# A helical minibinder against adenosylmethionine decarboxylase

The target is adenosylmethionine decarboxylase, an enzyme of polyamine biosynthesis. This sequence comes from Bacteroidota and may represent a single domain of the protein.

Target sequence: MNEKYTPGKHLLMTLQVEEVSLLTNIEPFLDFTKKQINIHNLQIVGISTHSFEGGGFTAAICLMESHICIHTWPEFGQLTLDVYLCNYLKDNSEKVLLLGSVFKSYFNATVMNETVVNR

The site spans two helical stretches of the target, and a 68-residue minibinder lies against it using its own helices 1 and 2.

Starting binder: NNMREKMIRILKEMIEALMDLLDEVQEEEEEYEEEGDEEGAEEAKALADIIRTIIIILEMILIFLQNQ

Predicted starting complex, target first:
Amino acid sequence: MNEKYTPGKHLLMTLQVEEVSLLTNIEPFLDFTKKQINIHNLQIVGISTHSFEGGGFTAAICLMESHICIHTWPEFGQLTLDVYLCNYLKDNSEKVLLLGSVFKSYFNATVMNETVVNR
Amino acid sequence: NNMREKMIRILKEMIEALMDLLDEVQEEEEEYEEEGDEEGAEEAKALADIIRTIIIILEMILIFLQNQ
């Protein structure tokens, strides 16, 4: 019997990345992300992407009850990443933090800023 | 060092192999669902969930080693 609904966690990161190709090549990022979504038993309902002439990219990956969003700036060696999973019917808080760590590992990143918001 | 790098390499190989296995089990699940075999579909789904759990544990170990 659940006495308390735990709000979803929204992880917001700014990452510094030395390997520029990770900030310009959207397809490896999408492939990796789709695999992680499958591993964590999440469902994609839509993907919107755009690649900029300067080399950066942005993606919004809509999940059944959540999302993952990224924007890269190769000219600064940086990206911003948002990971949000709703706690509908189950607590996804640990999964949000683990996915954050998985993306830090993918980018081999230094964390410039990291904030977790309880929603 | 050499031991940590070897462990990281082995973990990555294990994760890839398990991801391939997960894909195969998910294909079997879909086939059972198309055939109307509810028992087969549920067994395949349960196996997929076990494989996912193992992959997640291996990812946690990998991240721990990479942060050393």
């Amino acid at each position: 019997m659940n006495e308390k609904y735990t709000p979803g966690k929204h992880l917001l990161m700014t990452l510094q990345v030395e390997e520029v190709s990770l900030l310009t090549n959207i397809e490896p990022f999408l492939d990796f992300t789709k695999k992680q979504i499958n591993i964590h038993n999440l469902q994609i309902v839509g993907i919107s992407t755009h690649s900029f002439e300067g080399g950066g990219f942005t993606a919004a990956i809509c999940l059944m009850e959540s999302h993952i969003c990224i924007h890269t700036w190769p000219e600064f060696g940086q990206l911003t990443l948002d990971v949000y999973l709703c706690n509908y019917l189950k607590d996804n808080s640990e999964k949000v933090l683990l996915l954050g760590s998985v993306f830090k590992s993918y980018f081999n990143a230094t964390v410039m800023n990291e904030t977790v918001v309880n929603r | 060092n050499n031991m940590r790098e070897k462990m990281i390499r082995i973990l990555k190989e294990m994760i890839e192999a398990l991801m391939d296995l997960l894909d195969e089990v998910q294909e079997e699940e879909e086939e059972y669902e198309e055939e109307g075999d509810e028992e087969g579909a549920e067994e395949a789904k349960a196996l997929a969930d076990i494989i996912r759990t193992i992959i997640i544990i291996l990812e946690m170990i990998l991240i721990f080693l990479q942060n050393q």

On the target, one stretch presents K35, Q36, N38, I39 and H40, followed by N41 in a loop, while the other presents L98, S101, V102 and S105. All structures and binding effects described here are computed predictions, not experimental observations. Each candidate carries one replacement in the binder and is compared with the baseline, the best design up to that point.

## Along the face of helix 2

The Q66T variant is predicted to bind on par with the baseline. Near the end of helix 2, the binder's Q66 hydrogen-bonds to target S105, whereas the shorter threonine makes no lasting contact. That peripheral bond seems to be worth little, as is common where water can substitute for a partner. Q66 stays.

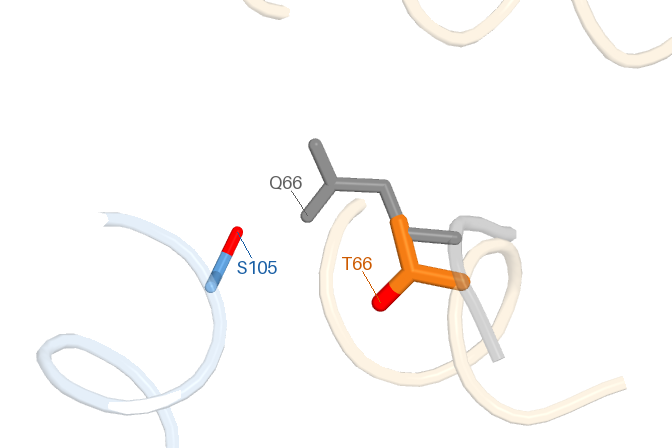
Q66T beside target S105, with the old side chain in gray, the new one in orange and the target in blue. Here and below, any dashes link polar atoms that lie close in one sampled model; the text goes by what most predictions agree on, which may be fewer bonds.

For this binder, I56L is predicted to hinder binding. Both isomers rest against target I39 and H40, so the contacts do not explain the loss. Isoleucine branches closer to the backbone and may simply fit this surface better, and it is retained.

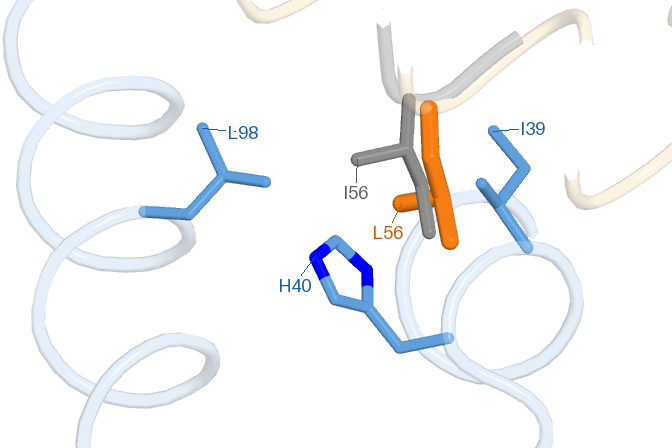
I56L with target I39, H40 and L98.

Our model estimates that E59T leaves binding about the same. The binder's glutamate hydrogen-bonds to target Q36, while threonine gives up that bond and only grazes target L98 and V102. The bond to Q36 therefore looks dispensable, but with nothing gained, the baseline keeps E59.

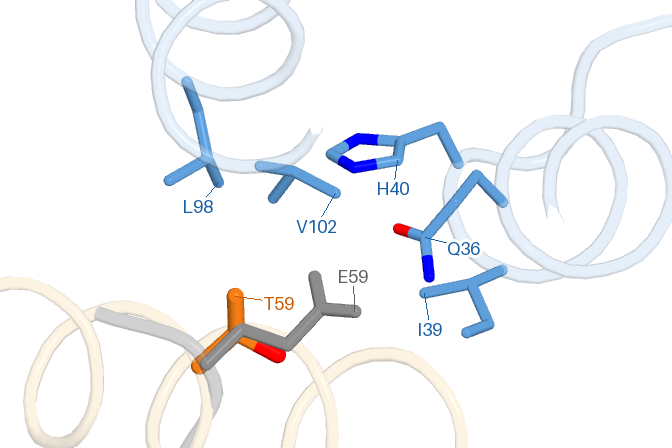
E59T among target Q36, I39, H40, L98 and V102.

## Binder position 52 and the target's asparagines

Carrying R52M, the binder is expected to attach less firmly. Arginine reaches from helix 2 to hydrogen-bond with both the backbone and the side chain of target N38, and it lies against I39 and N41. Methionine only brushes N38 and I39. Binder E59 picks up a hydrogen bond to target H40 and contact with V102, but these apparently cannot make up for the loss. The candidate is set aside.

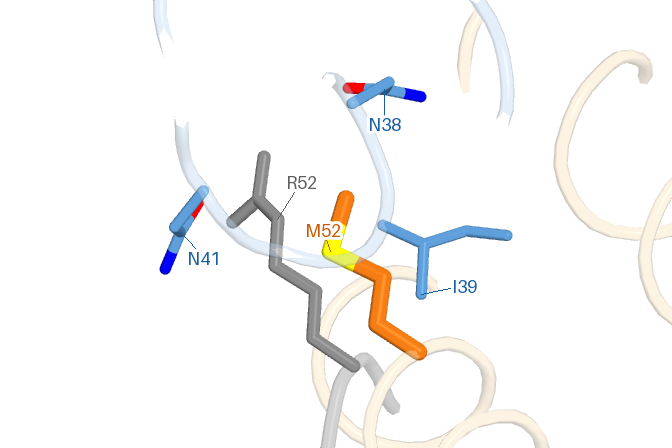
R52M facing target N38, I39 and N41.

The R52I variant is also predicted to show weaker binding than the baseline. Isoleucine keeps contact with target I39, but its side chain cannot hydrogen-bond to N38. Elsewhere, binder D23 gains a salt bridge to target K35, binder E59 again engages target H40 and V102, and binder M60 loses contact with target L98. Despite this reshuffling, the missing bonds to N38 are the likeliest cause, since methionine lacks them too. R52 stays.

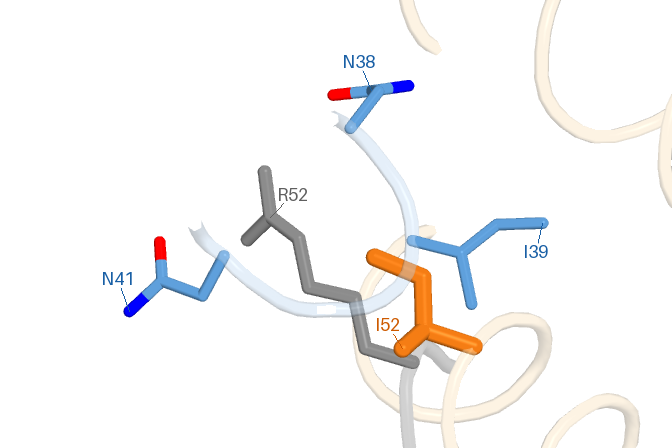
R52I facing target N38, I39 and N41.

## Around target Q36

E59K is predicted to hinder binding severely. In place of the glutamate that bonds to target Q36, helix 2 now has a longer, positively charged side chain, and the model finds no reliable placement for the binder. Since threonine is tolerated here, losing that bond is unlikely to be the whole story. Lysine's charge or reach may be unwelcome, though there are no trustworthy contacts to confirm it. The baseline is unchanged.

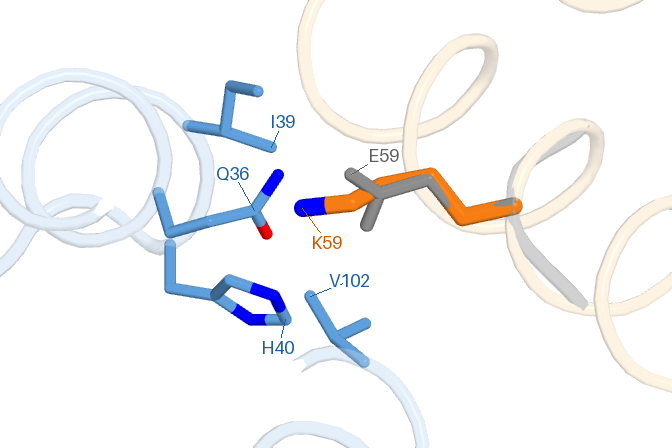
E59K laid onto the baseline's pose, with target Q36, I39, H40 and V102.

Our model estimates that M19Y diminishes binding. On helix 1, the binder's methionine nestles against target K35 and I39. Tyrosine keeps both contacts and even adds a hydrogen bond to target Q36, so the contacts alone would mislead us. Perhaps the rigid ring is too bulky for this spot. M19 is kept.

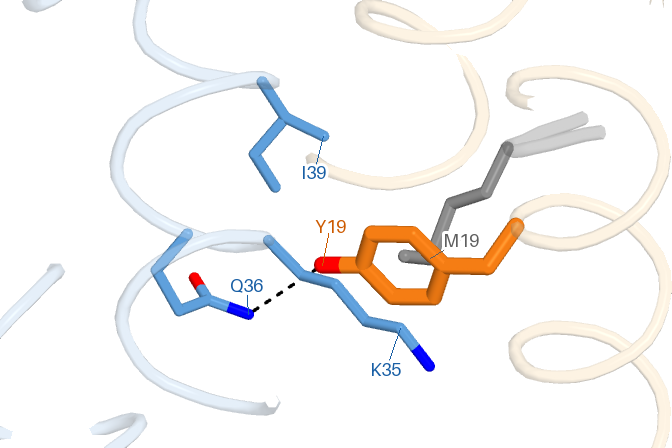
M19Y against target K35, Q36 and I39.

## Helix 2 across target N38 to N41 and L98

Carrying R52K, the binder is expected to attach more firmly. Lysine preserves arginine's hydrogen bond to the backbone of target N38 and its contact with I39. It now leans on N38 in place of bonding to that side chain, and it forms a hydrogen bond to N41. Binder D23 also gains its salt bridge to target K35, and binder E59 settles against target V102.

Those two gains also accompany the unfavorable R52I, so the advantage more plausibly comes from lysine itself. Its carbon chain can cover I39 while its amine reaches the acceptors where the target helix gives way to a loop. R52K becomes the baseline.

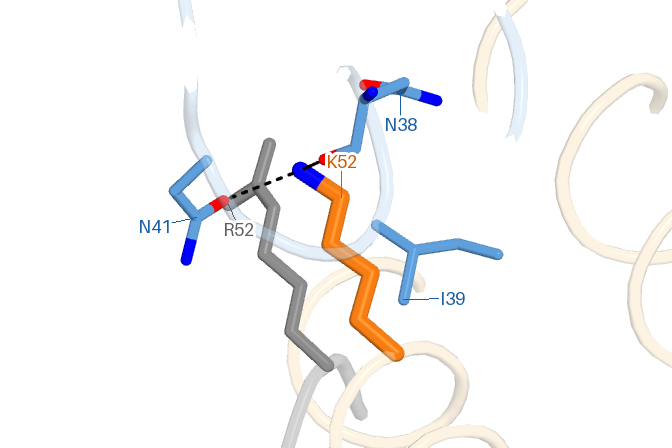
R52K with target N38, I39 and N41.

The I56E variant is expected to show weaker binding than this new baseline. Glutamate still touches target H40 and reaches L98, but it loses I39, while binder E59 gains a hydrogen bond to H40. Placing a carboxylate on a largely nonpolar patch probably carries a desolvation cost. Taken with the leucine result, this suggests that both shape and hydrophobicity matter, and I56 stays.

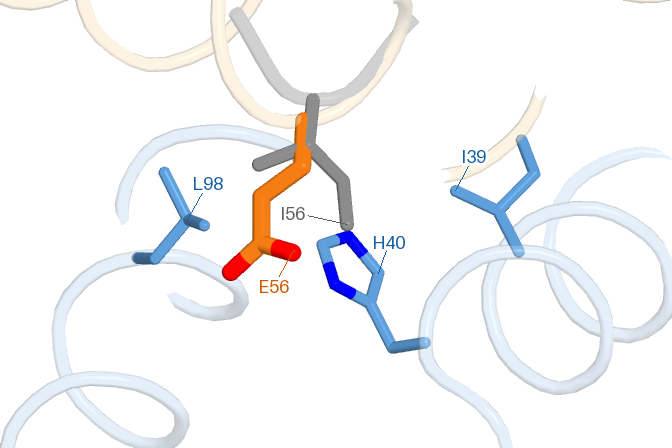
I56E with target I39, H40 and L98.

For this binder, M60V is predicted to be binding-neutral. Valine meets target L98 just as methionine does, and binder E59 adds the bond to target H40. A smaller hydrophobic side chain seems sufficient here, but it brings no clear advantage and is not carried forward.

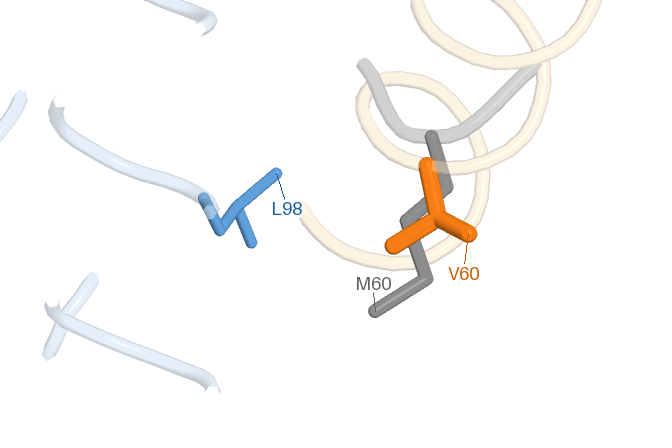
M60V beside target L98.

Our model estimates that K52L greatly diminishes binding. Leucine cannot supply lysine's hydrogen bonds to target N41 and the N38 backbone, and no dependable bound arrangement emerges. We cannot inspect its contacts, but the result agrees with methionine and isoleucine in suggesting that nonpolar bulk is not enough. K52 is retained.

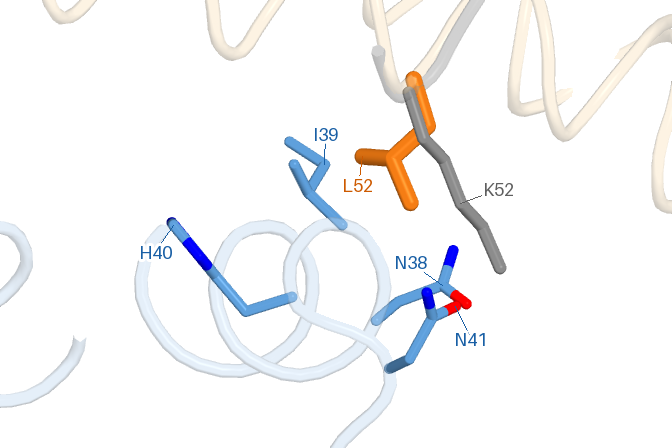
K52L laid onto the baseline's pose, with target N38, I39, H40 and N41.

Carrying K52S, the binder is expected to attach far less firmly. Of lysine's partners on the target, serine keeps only I39. Its hydroxyl can form hydrogen bonds but presumably falls short of N38 and N41. The position appears to need length as well as a polar, probably positive, tip, and lysine stays.

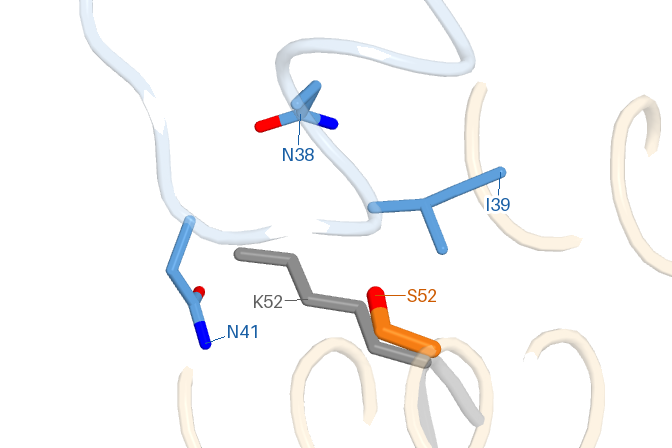
K52S with target N38, I39 and N41.

## Helix 1 over target K35, N38 and I39

The Q26H variant is predicted to bind about as well as the baseline. Histidine takes over glutamine's hydrogen bond to target N38, and binder E59 gains its bond to target H40. Either polar side chain seems able to do the job, and the baseline keeps Q26.

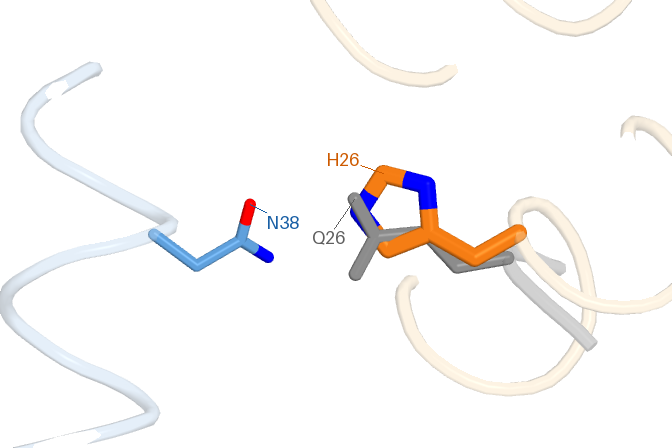
Q26H beside target N38.

L22I is predicted to hinder binding. Both side chains only skim target N38 and I39, so direct contacts offer no explanation. Isoleucine is less comfortable in a helix than leucine, and it might also disturb the binder's internal packing. L22 stays.

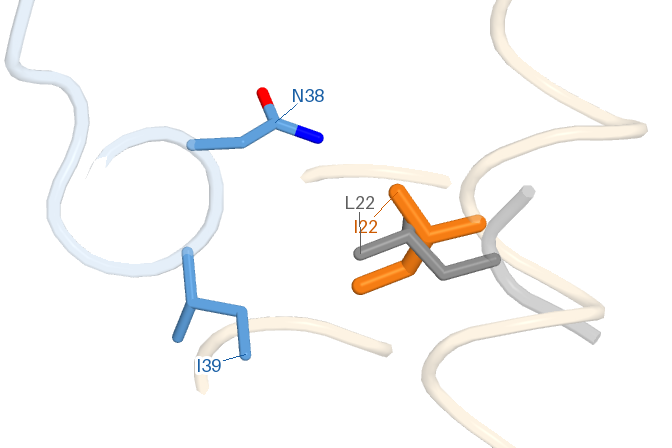
L22I near target N38 and I39.

Our model estimates that M19I boosts binding. Isoleucine sits against target K35 and I39, as methionine does. Elsewhere, binder E59 gains the hydrogen bond to target H40, and binder D20 loses a salt bridge to target K35. The H40 bond also appears in neutral and weaker candidates, so the contacts do not settle the cause. A compact, less flexible hydrophobic side chain may fit better than either methionine or tyrosine. M19I joins R52K in the baseline.

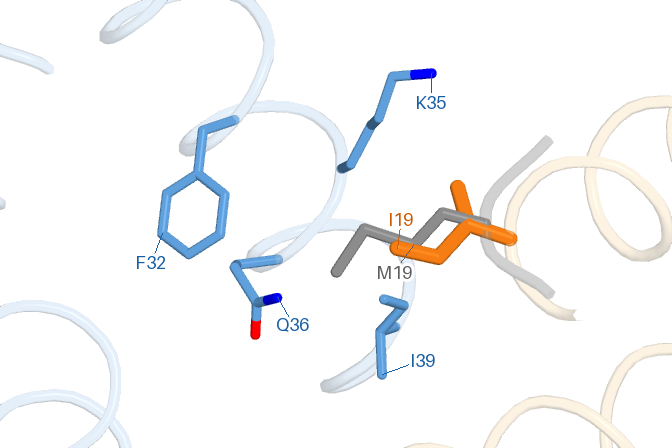
M19I among target F32, K35, Q36 and I39.

## The flank of helix 2

Carrying T53E, the binder is expected to attach with about equal firmness. Although this position is next to the binder's K52, neither threonine nor glutamate holds a contact with the target, which probably explains why the added charge matters so little. T53 is kept.

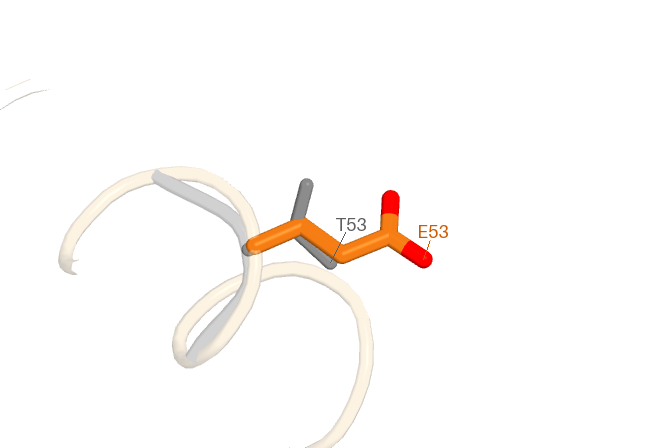
T53E, with no target residue close enough to be drawn.

## The whole interface

The best design carries M19I+R52K. It is predicted to bind far better than the starting design, and its interface is modelled with confidence.

Final binder: NNMREKMIRILKEMIEALIDLLDEVQEEEEEYEEEGDEEGAEEAKALADIIKTIIIILEMILIFLQNQ

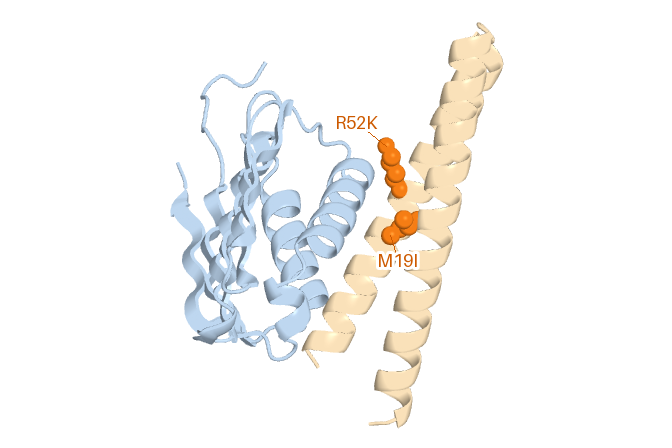
The final complex, with the target in pale blue, the binder in pale orange and the side chains of M19I+R52K as orange spheres.

The predictions favor a binder that surrounds target I39 with well-shaped hydrophobic side chains, here I19, I55 and I56, although position 55 is untested. Isoleucine is the preferred residue among those tried at 19 and 56. Beside this cluster, position 52 needs a long, positively charged hydrogen-bond donor for target N38 and N41, with lysine ahead of arginine.

Around that core, binder D23 pairs with target K35, and binder E59 bonds to target Q36 and H40. Binder M60 covers target L98, and the untested I63 covers target S101 and V102. The predictions leave room for histidine at binder position 26, valine at 60, threonine at 59 or 66, and glutamate at 53. They argue against short or nonpolar side chains at 52, lysine at 59, leucine or glutamate at 56, tyrosine at 19 and isoleucine at 22.